Designing a minibinder against a Streptomyces SUKH-3 domain protein

A tryptophan set among glutamates, in a loop leading into an acidic helix, is the landmark of this site on a SUKH-3 domain containing protein from Streptomyces. The binder is a helical protein of 64 residues. All structures and outcomes here are predictions, with no measured affinity behind them.

Target: MTTQETHRWSENTERALRAAGWFPGRQVETAHWEAALEERGGFEIHRAARVFLQEFGGLQVERAPAMSALGRTPFVLDPLAAEWEEEIFDVLGEQAGVPLYPVGATDRGGIYLGLSPKGAMYSGLDYVQLVAETPDAALERLVEVERRNS

Starting binder: MTYEELAAEVRAKLASGNVSYEEYERLRAQIKAMLHKLARSGNPDKEAIAELKELKRRLFAAAR

In silico complex, binder last:
């Protein structure tokens, strides 16, 4: 029996998200992240970030399986990676031209992930890069970067 | 591993004028761990917290 899935992502990306604990309709509480980041950085959450974290918050996602010996480390969708990092996010937001709210990190916490109010995801530490204009596209790019070189 | 020892190390690195990215990452992680410890104490030392935040900002600027 075949169950129809939404086609938000490639099969590989959806598999990685499901392996991390995602499922259609997932929703987690975000209040504790919001409170901590307000206290430890003055971050104010916007709707796009809250919706994103409600669905994906707390997940640790493996990147493309069967990677070569140069495989990449997982990324984490834990906004607390950015506690006390408001100065970094101020610079990243200034570079991006939009405010950014923390939604996670890559590279064992060395590179931050932030969402704009319109849902574009950016990554960076001292220089901002656009990952994608929507959260779904951003997640796919984070999982499959080596397969989507264009 | 006191705040004073960490702050002294950071100030020395800033004074050297040469903060490598690897040193920045290591010192930033140590500062964040100390900030977490100080913020969780029953009587948070606001001056130490403020100093460590400022040193972290200076490290970030120096490593860019």
């Amino acid at each position: 029996m075949t169950t129809q899935e939404t086609h938000r992502w490639s099969e590989n990306t959806e598999r990685a998200l499901r392996a991390a604990g995602w499922f259609p309709g997932r929703q987690v509480e975000t209040a504790h992240w919001e409170a901590a980041l307000e206290e430890r950085g003055g971050f104010e959450i916007h709707r796009a970030a809250r919706v994103f974290l409600q669905e994906f918050g707390g997940l640790q996602v493996e990147r493309a399986p069967a990677m070569s010996a140069l495989g990449r480390t997982p990324f984490v969708l834990d906004p607390l990676a950015a506690e006390w990092e408001e100065e970094i996010f101020d610079v990243l937001g200034e570079q991006a031209g939009v405010p950014l709210y923390p939604v996670g990190a890559t590279d064992r916490g060395g590179i931050y992930l932030g969402l704009s109010p319109k849902g574009a995801m950016y990554s960076g530490l001292d220089y901002v890069q656009l990952v994608a204009e929507t959260p779904d596209a951003a997640l796919e790019r984070l999982v499959e970067v080596e397969r989507r070189n264009s | 591993m006191t705040y004073e020892e960490l702050a002294a190390e950071v100030r020395a690195k800033l004074a050297s004028g040469n903060v490598s990215y690897e040193e920045y990452e290591r010192l930033r992680a140590q500062i964040k761990a100390m900030l977490h410890k100080l913020a969780r104490s029953g009587n948070p030392d606001k001056e130490a917290i403020a100093e460590l935040k400022e040193l972290k900002r200076r490290l970030f600027a120096a490593a860019r």

At the start, binder L35 rests on that tryptophan, target W84, while binder R28, K32, K53 and K56 form salt bridges within the target's E85 to E87 stretch. Binder Y21, Y24 and F60 lie against target L125. Mutations always refer to the binder.

Design 1. K53R+F60H ranks far higher than the starting binder and becomes the current lead. In helix 3, R53 keeps the lysine's salt bridge to target E86, and its broad guanidinium group adds a hydrogen bond to the target's G41 backbone and packing on W84. The smaller, more polar H60 gives up target L125 and D126, retains I88 and V91, and meets E87. Either mutation could account for the gain.

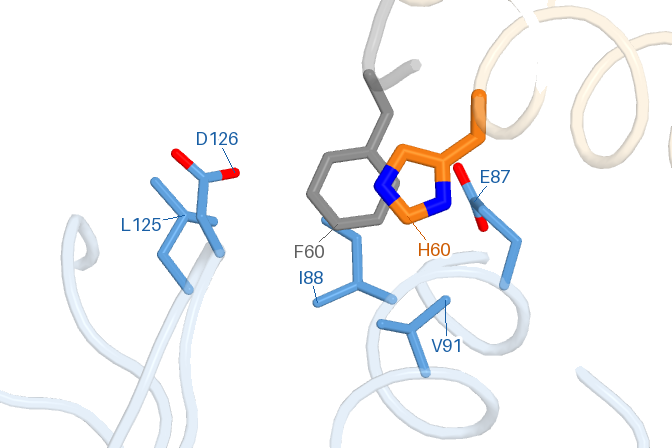
F60H near target E87, I88, V91, L125 and D126, with the old side chain gray, the new one orange and target residues blue. These views use one predicted model apiece and draw its polar contacts as dashes; the text goes by what most predictions agree on, which may be fewer bonds.

Design 2. R53T+K56V ranks far lower than the current lead, and no reliable binding mode emerges. Binder R53 and K56 normally reach target E86, with K56 also pairing with E87 and hydrogen bonding to the W84 backbone. Short, uncharged replacements probably cannot do this work.

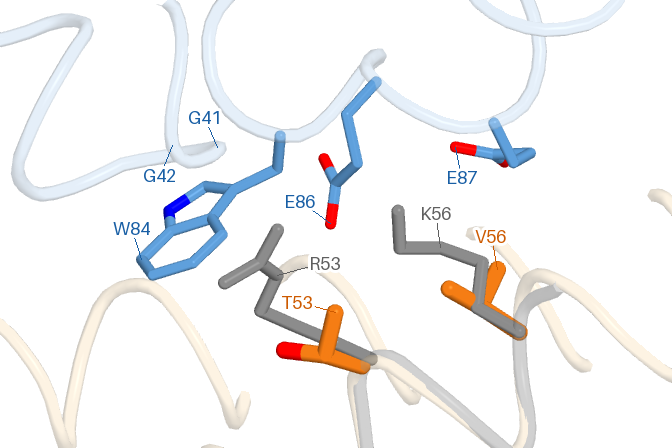
R53T+K56V laid onto the earlier pose, near target G41, W84, E86 and E87.

Design 3. R28Q+I49F is far inferior by the score, and its placement on the target is uncertain. Glutamine lacks the charge that pairs binder R28, in helix 2, with target E85 and E87. Phenylalanine may also be too bulky where binder I49, in helix 3, meets target W84.

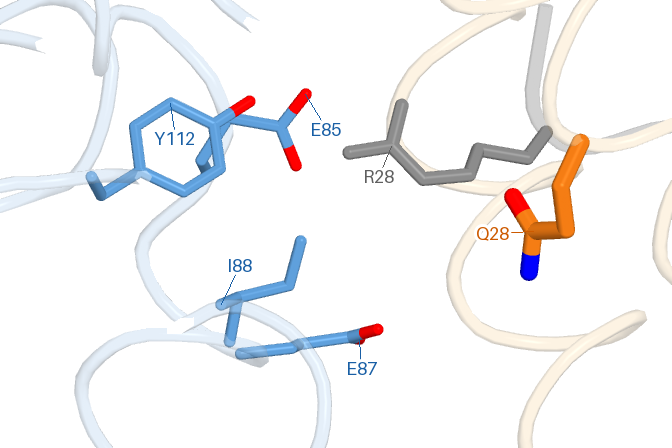
R28Q near target E85, E87, I88 and Y112.

Design 4. A39R+H60N is predicted to weaken binding greatly, leaving no dependable model of the complex. Binder A39 in helix 2 only grazes target E39 and W84, so arginine may not fit. Asparagine lacks the ring that binder H60 lays against target E87, I88 and V91.

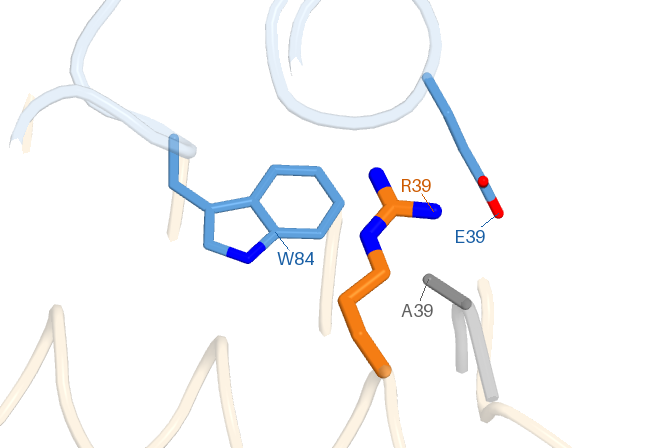
A39R near target E39 and W84.

Design 5. L35V+R53Y ranks much lower, with no trustworthy docking. Valine shortens the helix 2 side chain resting on target W84, and tyrosine cannot replace the salt bridge to target E86. Both losses are plausible causes.

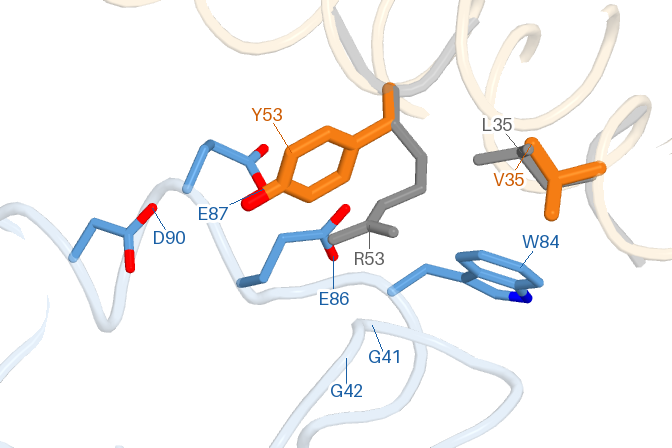
L35V+R53Y laid onto the earlier pose, near target G41, W84, E86 and E87.

Design 6. Y21W+R40D is superior by the score and becomes the current lead. Neither old helix 2 residue holds a steady contact in the previous lead. Now the large indole of W21 covers target L125 and D126, and binder D40 forms a salt bridge with the target's own R40, plausibly turning repulsion into attraction. Binder H36 and R64 also settle against target E83 and V91, respectively.

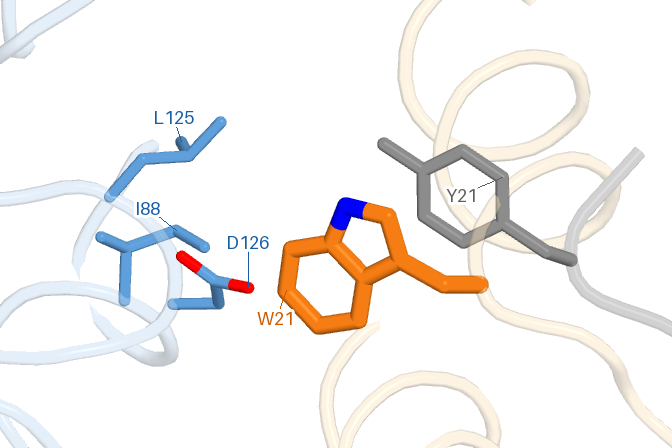
Y21W near target I88, L125 and D126.

Design 7. Y24N+R57D ranks far lower. Binder Y24 in helix 2 hydrogen bonds to target E87, whereas the shorter asparagine makes no lasting contact. In helix 3, D57 scarcely reaches the E87 that arginine packs against, and likely repels it. Binder W21 also slips off target L125 and D126.

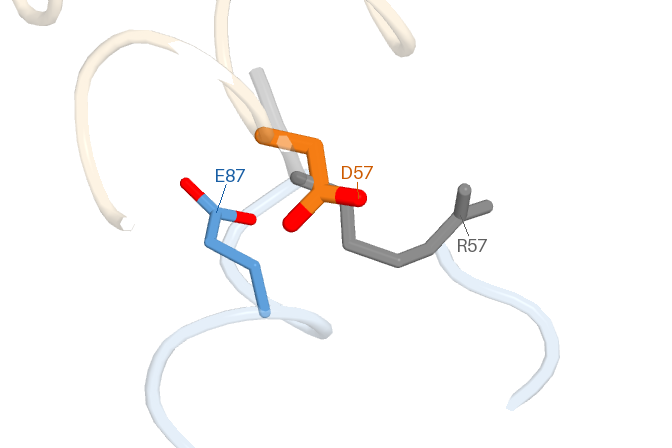
R57D beside target E87.

Design 8. A29L+R57K is predicted to strengthen binding and takes over as the current lead. Position 29 in helix 2 has no steady target contact before or after, and K57 lies against target E87 as arginine does. Elsewhere, binder K32 regains a hydrogen bond to the target's A81 backbone, K56 trades target E86 for E85, and R53 leaves target G41. These shifts do not clearly explain the gain.

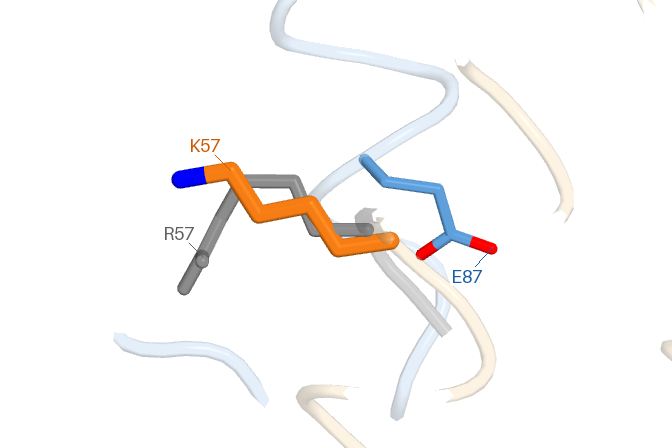
R57K beside target E87.

Design 9. R28Q+K56P falls far lower in the ranking and yields no convincing complex. It removes the charges through which binder R28 and K56 both engage target E85. Proline also cannot donate lysine's hydrogen bond to the target's W84 backbone, and may distort helix 3.

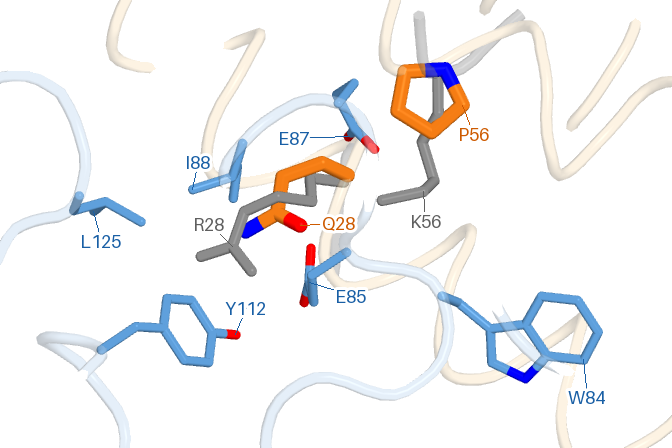
R28Q+K56P laid onto the earlier pose, near target W84, E85, E87 and Y112.

Design 10. By the score, E25V+R53F is much inferior. Binder E25 in helix 2 merely brushes target L125, and valine has no steady contact. F53 still packs on target W84 but cannot form a salt bridge with E86. Binder K57 picks up that pairing, apparently without making up the loss.

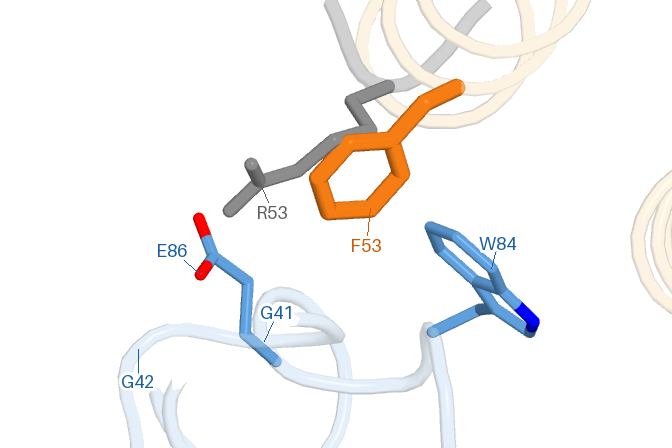
R53F near target G41, G42, W84 and E86.

Design 11. A39L+D40Q ranks well below the current lead. Alanine now sits against target W84, while the larger leucine contacts target R40 instead. Neutral Q40 loses the salt bridge to that arginine, and binder H36 leaves target E83. This end of helix 2 seems sensitive to size, charge or both.

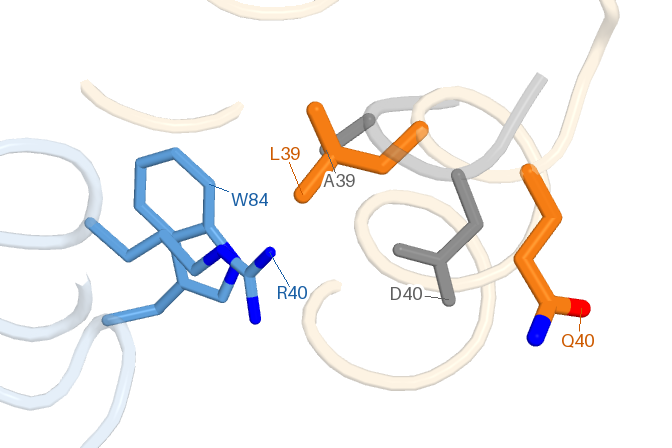
A39L+D40Q near target R40 and W84.

Design 12. H36F+K56Y is predicted to weaken binding sharply. F36 preserves the packing on target E83 and W84 but lacks histidine's hydrogen bond to target R40. Y56 hydrogen bonds to target E85 and touches I88, yet forfeits the salt bridges and the bond to the W84 backbone. Aromatic packing appears a poor substitute for these polar interactions.

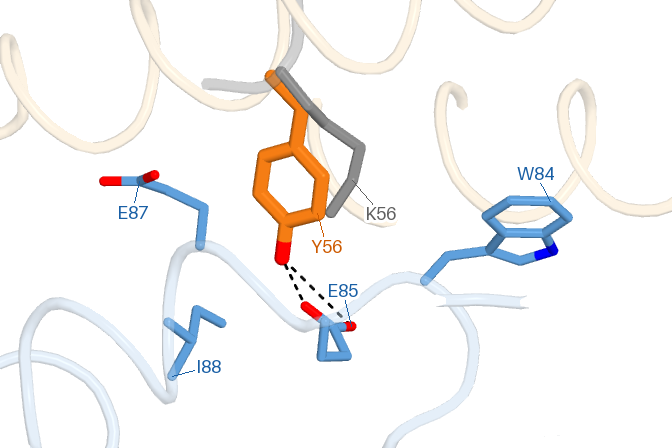
K56Y near target W84, E85, E87 and I88.

Design 13. W21Y+H60F ranks far lower. Both positions return to their starting residues. Y21 retains target D126 but loses L125. F60 adds contact with target I88 but cannot make the hydrogen bond that H60 now forms with the target's E87 backbone, which may matter more.

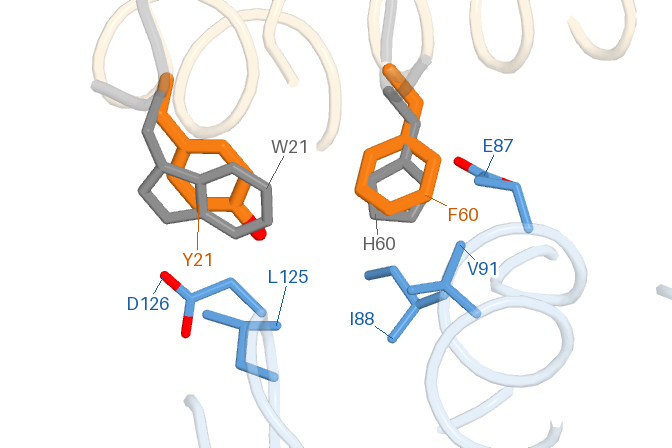
W21Y+H60F near target E87, I88, V91, L125 and D126.

Design 14. Y24I+L35Y proves far inferior by the score, and the model cannot place it with confidence. Isoleucine has no hydroxyl to offer target E87, and tyrosine may crowd target W84 where leucine fits.

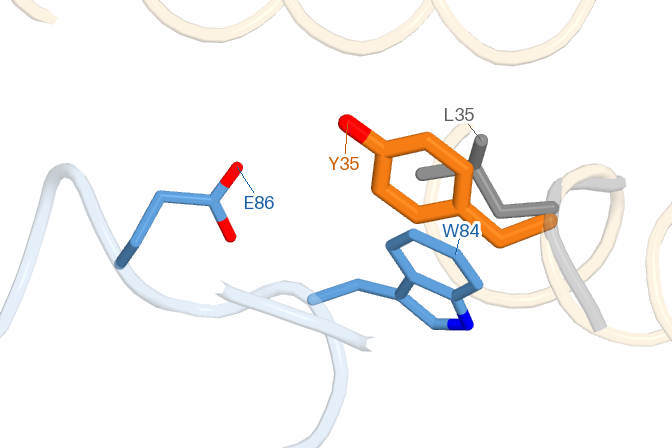
L35Y laid onto the earlier pose, near target W84 and E86.

Design 15. For D40R+H60F, the prediction is much weaker binding. Arginine at binder position 40 loses the salt bridge and brings a like charge toward target R40. F60 spreads onto target I88, L125 and D126 but again lacks the bond to the E87 backbone, so broader contact alone does not ensure a better design.

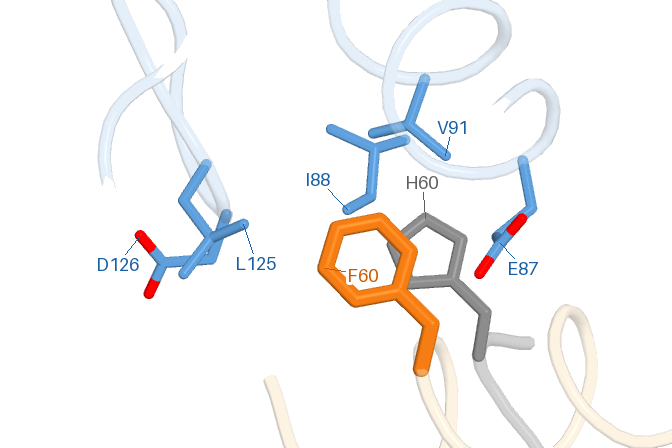
H60F near target E87, I88, V91, L125 and D126.

Design 16. L35M+H36W ranks much lower. Both new side chains still touch target W84, but W36 hydrogen bonds to target E83 in place of R40. Binder Y24 and H60 lose their hydrogen bonds to target E87, suggesting that the changes beside W84 disturb the wider fit.

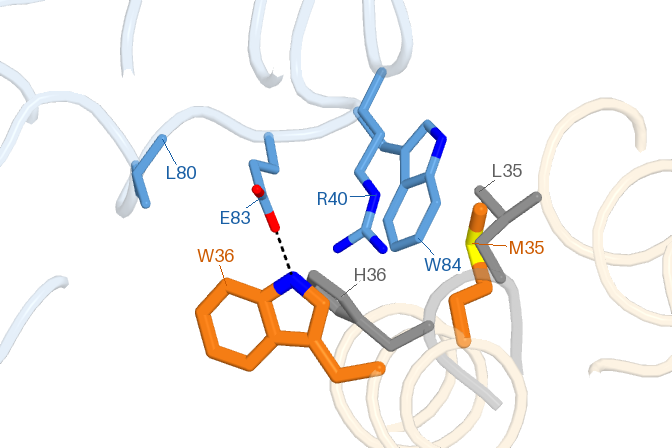
L35M+H36W near target R40, L80, E83 and W84.

The best overall is design 8, which carries Y21W+A29L+R40D+K53R+R57K+F60H. It ranks far higher than the start, and its interface is predicted with confidence.

Final binder: MTYEELAAEVRAKLASGNVSWEEYERLRLQIKAMLHKLADSGNPDKEAIAELRELKKRLHAAAR

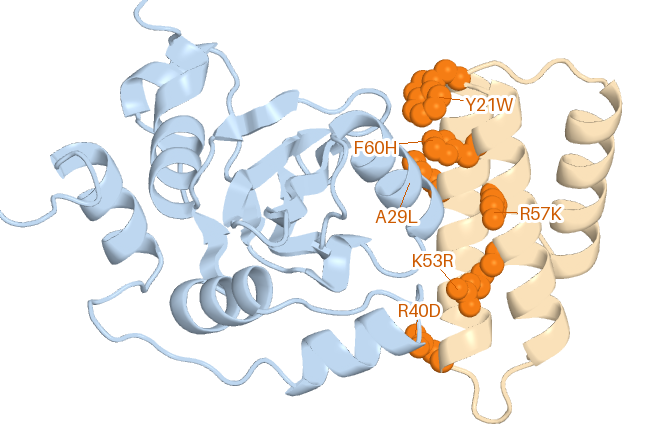
The final complex, with the target pale blue, the binder pale orange and side chains that differ from the start as orange spheres.

Because the mutations come in pairs, individual preferences remain inferences. The predictions favor long, positive side chains facing the target's glutamates: binder R28 and K32 at E85, R53 at E86, and K56 at E85 and E87. Around target W84 they favor a close fit from binder L35, A39 and I49, together with H36, which also hydrogen bonds to target R40. That arginine is best met by an acidic residue, binder D40. Target E87 is served by hydrogen bonds from binder Y24 and H60 and by packing from K57, while binder W21 covers target L125 and D126. The predictions argue against neutralizing binder positions 28, 53 or 56, placing like charges opposite target E87 or R40, reshaping the side chains around target W84, and trading hydrogen bonds for hydrophobic bulk.